# Reading an antibody interface with a HicB family protein

How does an antibody grip a surface that is both acidic and oily? The site on this HicB family protein from Solidesulfovibrio magneticus includes a helix where carboxylates lie beside aromatic and aliphatic side chains, and strands of similarly mixed character. Covering nonpolar surface usually helps binding, but stripping water from a charge is costly unless a partner replaces it.

Target sequence: MKYKDFIGEFEYDAEAKFFHGRVVNIRDTVTFEGASASELEQALTDSVEDYLEFCRDLGREPDKPFSGKFN

Starting antibody Fv: VH: QVQLVQSGGEVKKPGASVKVSCKASGYTSFNFGISWVRQAPGQGLEWMGWIQFKNGKTNYEQKFQGRVTMTTDTSTGTAYMELRSLTSDDTAVYYCARGYPANAKGGGEGGMAVWGQGTTVTVSS VL: DIQLTQSPDSLAVSLGERATINCKSSQSLFDSFVGKNYLAWYQQKPGQPPKLLIYWASDRFSGVPDRFSGSGSGTDFTLTISSLQAEDVAVYYCQQGYGGTATFGGGTKVDIK

Predicted complex (target, then binder):
């Protein structure tokens, strides 16, 4: 799933019984969670917007997304 | 700038309850969690639990399970922590804090970036 | 339940010298999906809330001086102050956030000697 060129991936977290997501094409850590695909899409959007706003408030450049992913 | 502003100090009797508020200002979204952390006089930091602001999902420390209730009101941007059946051991400064950046698991994630000023609760007979 | 043990309990270091604080976790804090350790370091001065120094074990928070660094992975973590300054006199706490819970270490008091 994707928002503003940020690519989100997710997996089921059996301990938490929720889907756990992360943005995979930046070096900074941005995570999101949800119980459904529609919740995950909204959570990705919200987390990316929060990340961009937080970077701006800190006077810091956000990482530029790229076409690969970090492991 | 994001800020967390807490309600004022309180004095309570044993057996009473206290409800502390934490107003989150400067946010455009509420896709983050609030942790509640307390510190007794001369002691270290003790995590009480966490609430995801937007969806209300909670995770409480075992010690407080059954005594604590955490809630949020997104219309006012305010999180609340209620602690019931107070004893003198609950005398502490109570902090709210949010994780950085938006978090998926709660409980401080990678770290708690923004802290409220603290609310002193004194439990005495 | 994950326990954190900080050492030492207190530390006196001369101005300009290196201060080293250790934090040991009862189980691994590494999350292979996120690729990070759920470990943070805080500074707290009397009458103030804690201030975040290090998050994700090794990432310096915005505005934190370069003399502060975090290292380690899994169960063993270290906060290093490379050249202690007068304003660094405080209590330092580690905190784990693994599995949706949090625990703080007992704290390390750092003084100038």
């Amino acid at each position: 799933m994707k928002y503003k060129d940020f690519i989100g991936e997710f997996e089921y977290d059996a301990e938490a019984k929720f889907f756990h997501g992360r943005v995979v094409n930046i070096r900074d850590t941005v995570t999101f969670e949800g119980a459904s695909a529609s919740e995950l899409e909204q959570a990705l959007t919200d987390s990316v917007e929060d990340y961009l706003e937080f970077c701006r408030d800190l006077g810091r450049e956000p990482d530029k997304p790229f076409s690969g992913k970090f492991n | 700038q994001v800020q967390l502003v807490q309600s004022g100090g309180e004095v309570k009797k044993p057996g009473a309850s206290v409800k502390v508020s934490c107003k989150a200002s400067g946010y455009t979204s509420f896709n983050f969690g609030i942790s509640w952390v307390r510190q007794a006089p001369g002691q270290g930091l003790e995590w009480m639990g966490w609430i995801q602001f937007k969806n209300g999902k909670t995770n409480y420390e075992q010690k407080f399970q059954g005594r604590v209730t955490m809630t949020t009101d997104t219309s006012t941007g305010t999180a609340y922590m209620e602690l019931r059946s107070l004893t003198s051991d609950d005398t502490a400064v109570y902090y709210c804090a949010r994780g950085y950046p938006a978090n998926a698991k709660g409980g401080g994630e990678g770290g708690m970036a923004v802290w409220g000023q603290g609310t002193t609760v004194t439990v005495s007979s | 339940d994950i326990q954190l043990t900080q050492s030492p309990d207190s530390l006196a270091v001369s101005l300009g010298e290196r201060a080293t604080i250790n934090c040991k976790s009862s189980q691994s804090l590494f999350d292979s999906f996120v690729g990070k350790n759920y470990l943070a370091w805080y500074q707290q001065k009397p009458g103030q809330p804690p201030k975040l120094l290090i998050y994700w074990a090794s990432d310096r928070f915005s505005g934190v001086p370069d003399r502060f660094s975090g290292s380690g992975s899994g169960t063993d973590f270290t906060l290093t102050i490379s050249s202690l300054q007068a304003e660094d006199v405080a209590v330092y706490y580690c905190q784990q956030g693994y599995g949706g819970t949090a625990t703080f270490g007992g704290g390390t008091k750092v003084d100038i000697k």

Residues are numbered sequentially along each chain. All structures are computed, and the effect of each edit is inferred from a model's assessment of the interface rather than measured.

In the starting model, heavy-chain Lys54 and Arg98 form salt bridges with target Asp46 and Asp50. Both chains touch target Phe54, and light-chain Phe33 lies against the strands. Each trial is built on and compared with the reference, the best design so far.

## The binding loops around the helix

Trial 1. Would heavy-chain K57L be predicted to mature affinity?

Result: No, predicted affinity stays flat. Neither lysine nor leucine makes steady contact with the target from this CDR-H2 position, so removing the charge appears to cost nothing.

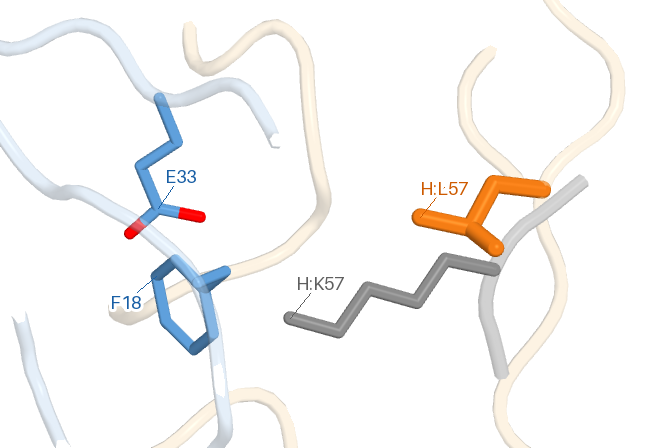
Heavy-chain K57L near target Phe18 and Glu33, with the old side chain gray, the new one orange and target residues blue. Each close-up shows one of several predicted models, with close polar atoms joined by dashes; the text follows the consensus of the predictions, so the two can differ.

Trial 2. Would dropping heavy-chain Y100R from the panel mean missing a better predicted binder?

Result: No, it is expected to bind about the same. In CDR-H3, Tyr100 rests on target Phe54, whereas arginine finds no steady partner. Heavy-chain Arg98 picks up contact with Phe54, while packing on target Asp50 and Leu58 is lost elsewhere. The tyrosine ring seems dispensable.

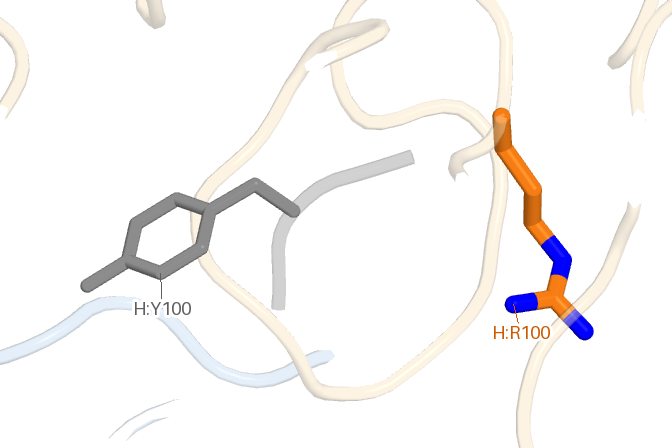
Heavy-chain Y100R, with the old binder laid onto the new pose and no target residue close enough to draw.

Trial 3. How do heavy-chain T28S and Y100R with light-chain V34I affect the computed favourability of binding?

Result: It is essentially unaffected. In CDR-H1, Ser28 keeps threonine's hydrogen bond to target Glu53 and adds a backbone one. In CDR-L1, Ile34 reaches target Arg22 as well as Thr31. However, Arg100 again leaves target Phe54, the pose shifts, and light-chain Phe33 stops packing on Arg22. Gains and losses may cancel.

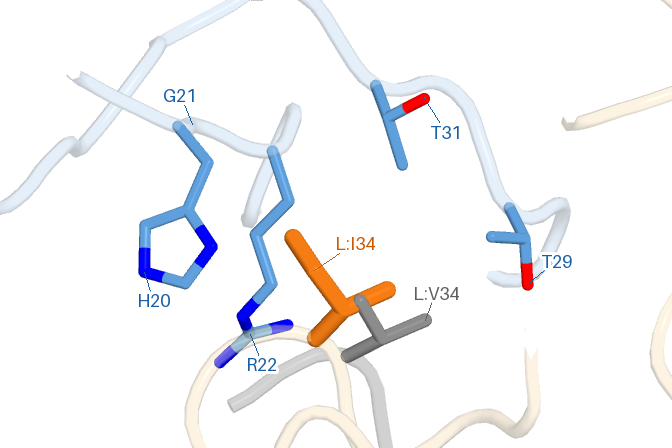
Light-chain V34I among target His20, Arg22, Thr29 and Thr31.

Trial 4. Does the model treat heavy-chain P101F as affinity-maturing?

Result: Yes, predicted affinity improves, and this design becomes the reference. Proline only grazes target Thr29, Val30 and Asp50, while phenylalanine settles against Tyr51 and Phe54. Heavy-chain Arg98 and Val114 also gain contact with Phe54, and the backbone of heavy-chain Lys105 hydrogen-bonds to target Glu33. The new ring probably covers aromatic surface that proline cannot reach.

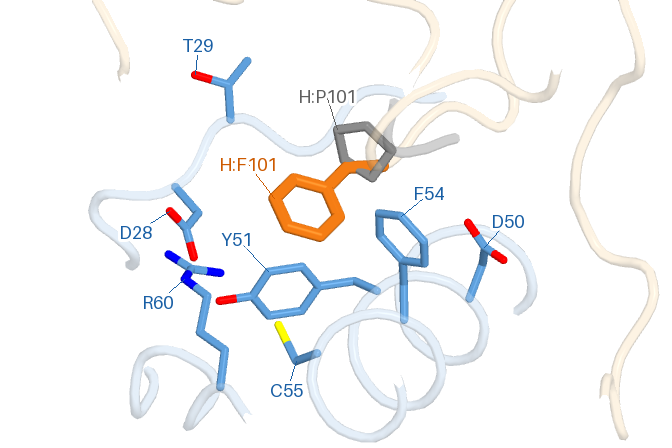
Heavy-chain P101F beside target Tyr51, Phe54, Cys55 and Arg60.

Trial 5. Would skipping heavy-chain F32K mean overlooking stronger predicted binding?

Result: No, modelled binding is about the same. Phe32 in CDR-H1 only brushes target Asp50, and lysine hovers near Thr31, Ser47 and Asp50 without forming a salt bridge. Elsewhere, heavy-chain Lys105 pairs with target Asp13, but heavy-chain Arg98 leaves Phe54. Nearness to an acid is apparently not enough.

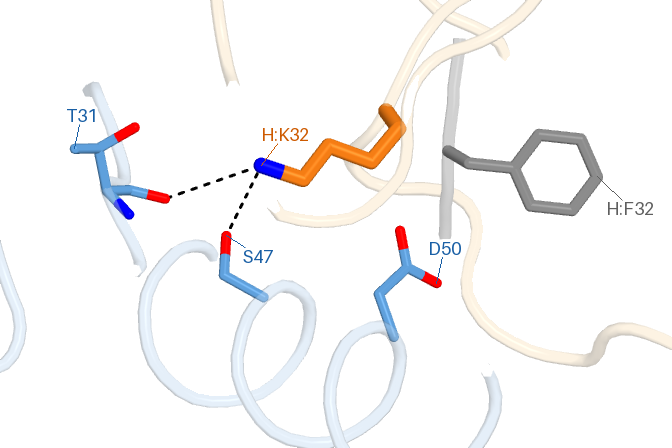
Heavy-chain F32K near target Thr31, Ser47 and Asp50.

## The strands and the neighbouring helix face

Trial 6. What happens to the predicted favourability of binding with heavy-chain Y27N and E109V plus light-chain F33N?

Result: It falls sharply, and the model cannot place the antibody reliably. In the reference, Tyr27 skims target Glu53 and Asp57, Glu109 hydrogen-bonds to target Thr31, and Phe33 in CDR-L1 spreads across target Phe10, Glu11, His20, Gly21 and Arg22. Losing that broad ring contact is a plausible cause, though the edits cannot be separated.

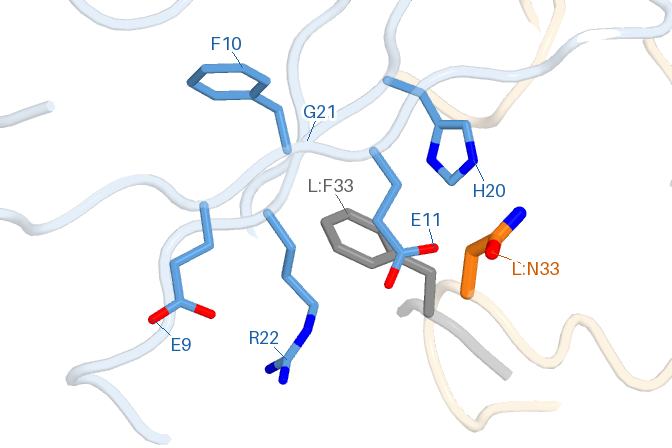
Light-chain F33N with target Phe10, Glu11, His20, Gly21 and Arg22.

Trial 7. Is light-chain V34I alone expected to mature affinity?

Result: No, computed affinity holds level. The longer side chain keeps target Thr31 and adds Arg22. Heavy-chain Ala104 gains contact with target Glu33 as heavy-chain Lys105 loses its hydrogen bond there. An extra methyl group seems tolerated but unrewarded.

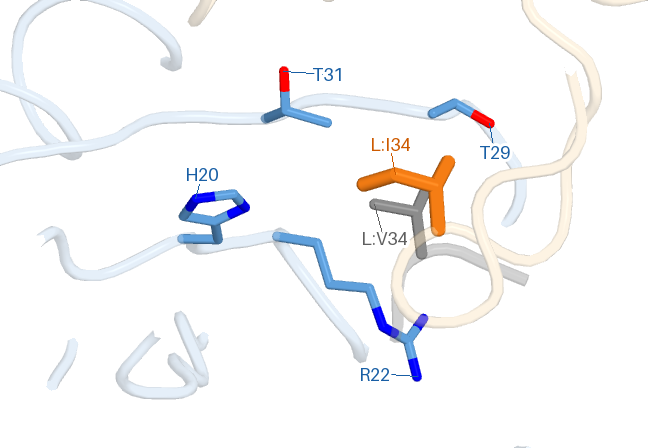
Light-chain V34I beside target His20, Arg22, Thr29 and Thr31.

Trial 8. Would leaving out the combination of heavy-chain Y100W, A104K and V114T forfeit a better predicted binder?

Result: No, predicted binding declines. Among these CDR-H3 edits, tryptophan lies on target Phe54 as tyrosine does, and Lys104, like alanine, hardly meets target Thr31 and Glu33. Threonine loses the contact Val114 makes with Phe54. A hydroxyl may suit that nonpolar spot poorly, but either bulkier substitution could also contribute.

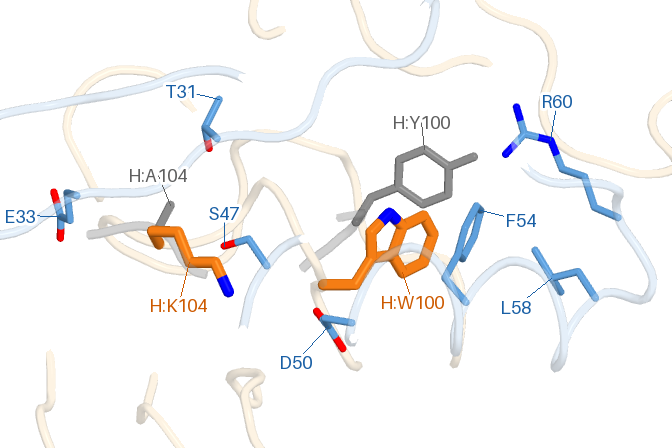
Heavy-chain Y100W and A104K with target Thr31, Glu33, Phe54 and Leu58.

Trial 9. How does heavy-chain N31D affect the modelled thermodynamics of binding?

Result: Binding is predicted to become less favourable. Asn31 in CDR-H1 sits against target Asp46. Aspartate keeps that contact but brings two negative charges together, and repulsion likely outweighs the packing gained elsewhere on target Ser47 and Glu33.

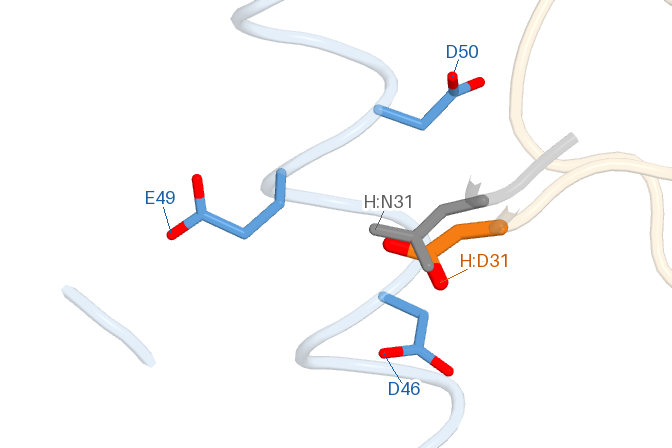
Heavy-chain N31D facing target Asp46, Glu49 and Asp50.

Trial 10. Would heavy-chain F32L, A104H and V114S together count as maturing predicted affinity?

Result: No, they erode it in the model. Leu32 remains at the fringe of target Asp50, His104 only grazes target Glu33 and Ser47, and serine gives up valine's contact with target Phe54. As in trial 8, a polar residue at 114 accompanies a larger one at 104, so neither can be singled out.

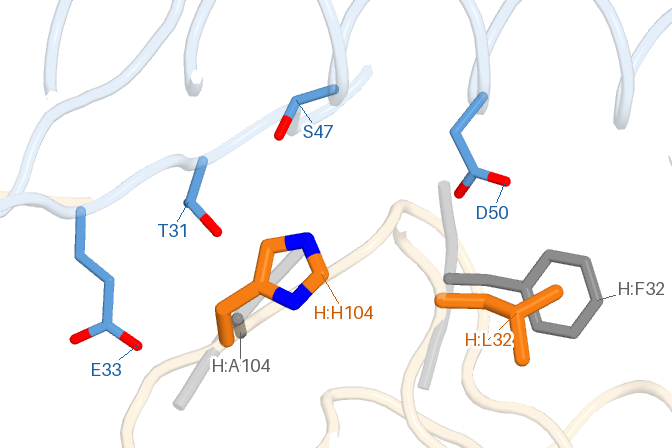
Heavy-chain A104H and F32L near target Thr31, Glu33, Ser47 and Asp50.

Trial 11. If light-chain F33Y is set aside, is a better predicted binder lost?

Result: No, it is expected to bind more weakly. Tyrosine covers the same strand residues and hydrogen-bonds to the backbone of target Glu9 and Phe10, but the binder's backbone bond to target Arg22 disappears. The hydroxyl may displace the ring or fail to repay the cost of shedding water.

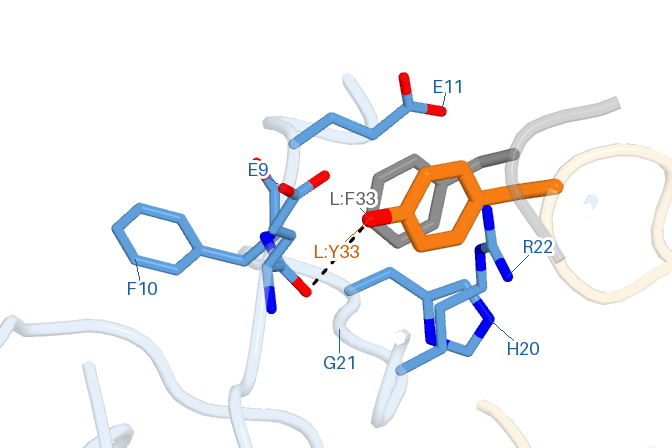
Light-chain F33Y against target Glu9, Phe10, Glu11, His20 and Arg22.

## CDR-H3 and its surrounding loops

Trial 12. How does the computed favourability of binding respond to heavy-chain R98W?

Result: It drops steeply, leaving no trustworthy pose. Arg98, at the base of CDR-H3, pairs with target Asp50 while leaning on Phe54. Tryptophan cannot supply the charge, and its rigid bulk may fit badly.

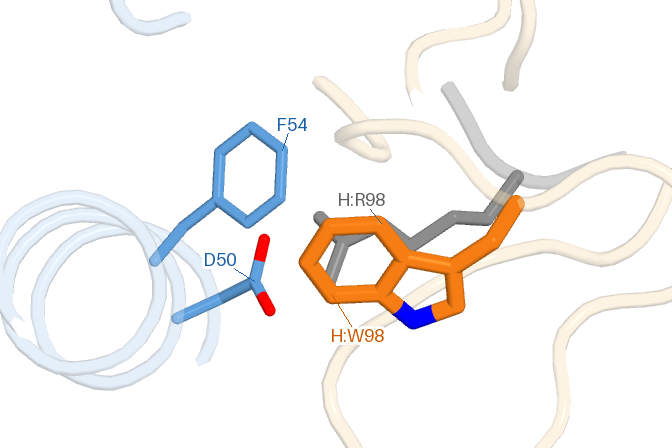
Heavy-chain R98W laid onto the earlier design's pose, with target Asp50 and Phe54.

Trial 13. Are heavy-chain F101V and N103Y with light-chain F33I predicted to mature affinity?

Result: No, modelled affinity weakens. Valine loses Phe101's packing on target Tyr51 and Phe54, and tyrosine loses Asn103's hydrogen bond to target Ser47. Ile33 packs only on target Asp13 and His20. Branched side chains seem poor substitutes for these flat rings, although each edit's share is unknown.

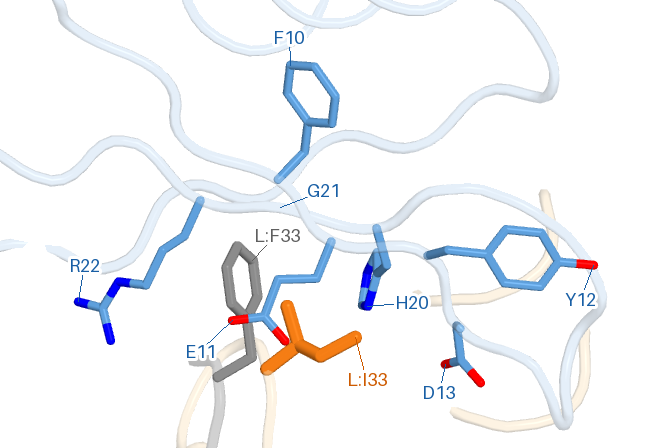
Light-chain F33I near target Phe10, Glu11, Asp13, His20 and Arg22.

Trial 14. Would omitting heavy-chain Y100V mean passing over a better predicted binder?

Result: Yes, it is predicted to bind better and becomes the reference, retaining P101F. Valine only brushes target Phe54, where tyrosine packs, but heavy-chain Phe101 now reaches target Asp28 and heavy-chain Ala102 meets Ser47. A compact residue may let the loop settle, which fits the lack of gain in trials with arginine or tryptophan here.

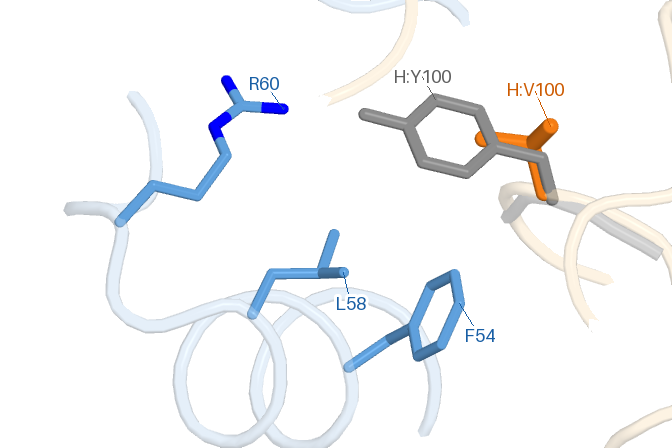
Heavy-chain Y100V beside target Phe54, Leu58 and Arg60.

Trial 15. What does heavy-chain A113K do to the predicted favourability of binding?

Result: It goes down a great deal. Ala113 in CDR-H3 fits against target Phe54, while lysine scarcely touches it. Heavy-chain Arg98 also loses Phe54, and heavy-chain Phe101 trades target Asp28 for Thr29. A long, charged side chain probably disrupts this close nonpolar packing.

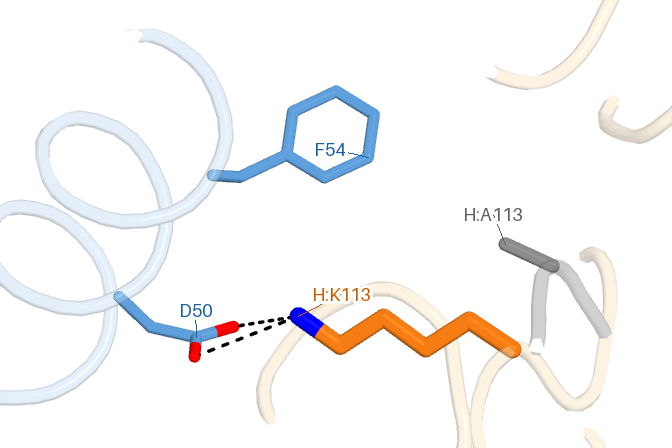
Heavy-chain A113K near target Asp50 and Phe54.

Trial 16. Do heavy-chain F32K, K57R and A102S amount to an affinity-maturing change in the model?

Result: Yes, predicted affinity rises, and all three edits enter the reference. Lys32 keeps phenylalanine's packing on target Asp50 and adds a salt bridge. Arg57 packs on target Phe18 and pairs with Glu33, both of which lysine only skims. Ser102 trades alanine's contacts with target Ser47 and Asp50 for Thr31. The new charge pairs plausibly help, but no edit is isolated here, and F32K alone makes no difference in trial 5's earlier background.

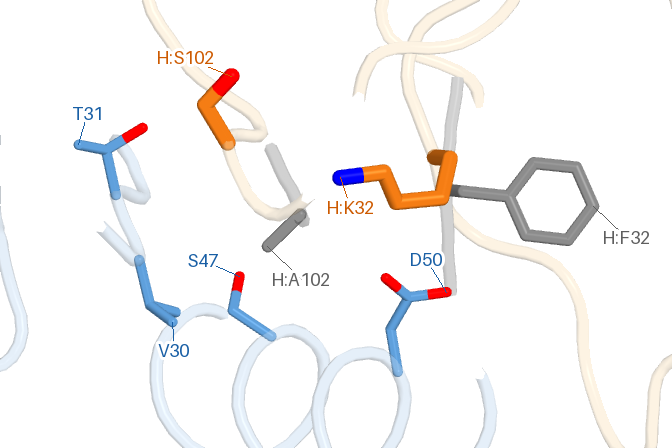
Heavy-chain A102S and F32K with target Val30, Thr31, Ser47 and Asp50.

Trial 17. Would discarding heavy-chain R98L combined with light-chain F33D and Y38E sacrifice a better predicted binder?

Result: No, predicted binding is far weaker, with no dependable pose. Leucine cannot form Arg98's salt bridge to target Asp50, and aspartate replaces the ring lying on the strands. Tyr38 only grazes target His20 in the reference. Added negative charge may also suit this acidic site poorly, but the causes are entangled.

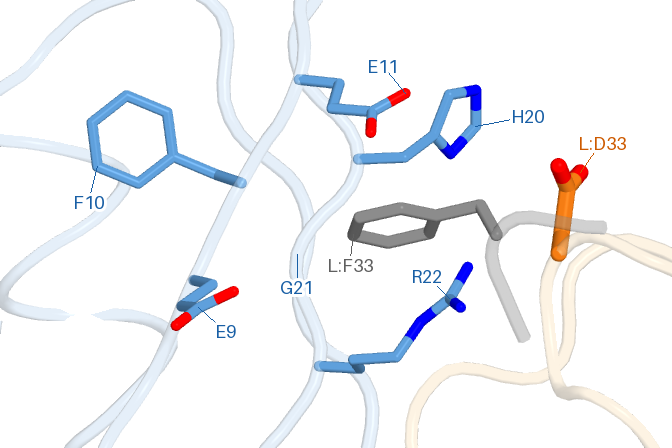
Light-chain F33D with target Glu9, Phe10, Glu11, His20 and Arg22.

## The whole interface

The best design comes from trial 16 and carries heavy-chain F32K, K57R, Y100V, P101F and A102S. It is predicted to bind far better than the start, with a confidently modelled interface.

Final sequence: VH: QVQLVQSGGEVKKPGASVKVSCKASGYTSFNKGISWVRQAPGQGLEWMGWIQFKNGRTNYEQKFQGRVTMTTDTSTGTAYMELRSLTSDDTAVYYCARGVFSNAKGGGEGGMAVWGQGTTVTVSS VL: DIQLTQSPDSLAVSLGERATINCKSSQSLFDSFVGKNYLAWYQQKPGQPPKLLIYWASDRFSGVPDRFSGSGSGTDFTLTISSLQAEDVAVYYCQQGYGGTATFGGGTKVDIK

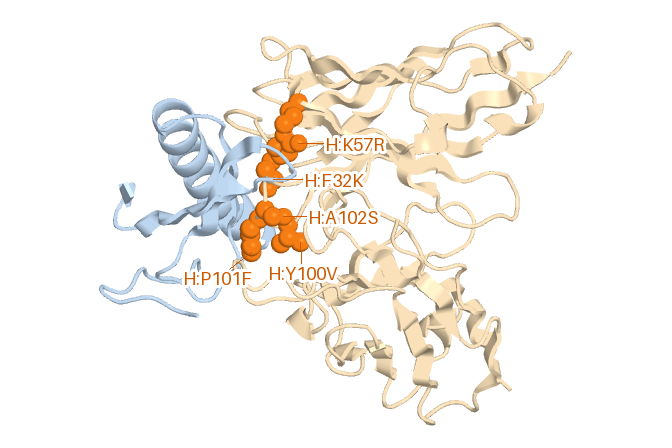
The final complex, with the target pale blue, the binder pale orange and side chains that differ from the start as orange spheres.

The predictions favour nonpolar packing around target Tyr51 and Phe54. That means an aromatic ring at heavy-chain 101, a compact residue at 100, alanine at 113 and, less certainly, valine at 114. On the strands, they favour phenylalanine at light-chain 33, where even tyrosine fares worse.

They also favour positive charges that actually reach the target's acids, most clearly heavy-chain Arg98 at Asp50. In the final model, heavy-chain Lys32 shares that partner, while heavy-chain Lys54, Arg57 and Lys105 pair with target Asp46, Glu33 and Asp13, though their separate contributions are unresolved.

The changes to avoid, according to these predictions, are an acid at heavy-chain 31 beside target Asp46, a long charged residue at heavy-chain 113, and loss of heavy-chain Arg98 or light-chain Phe33.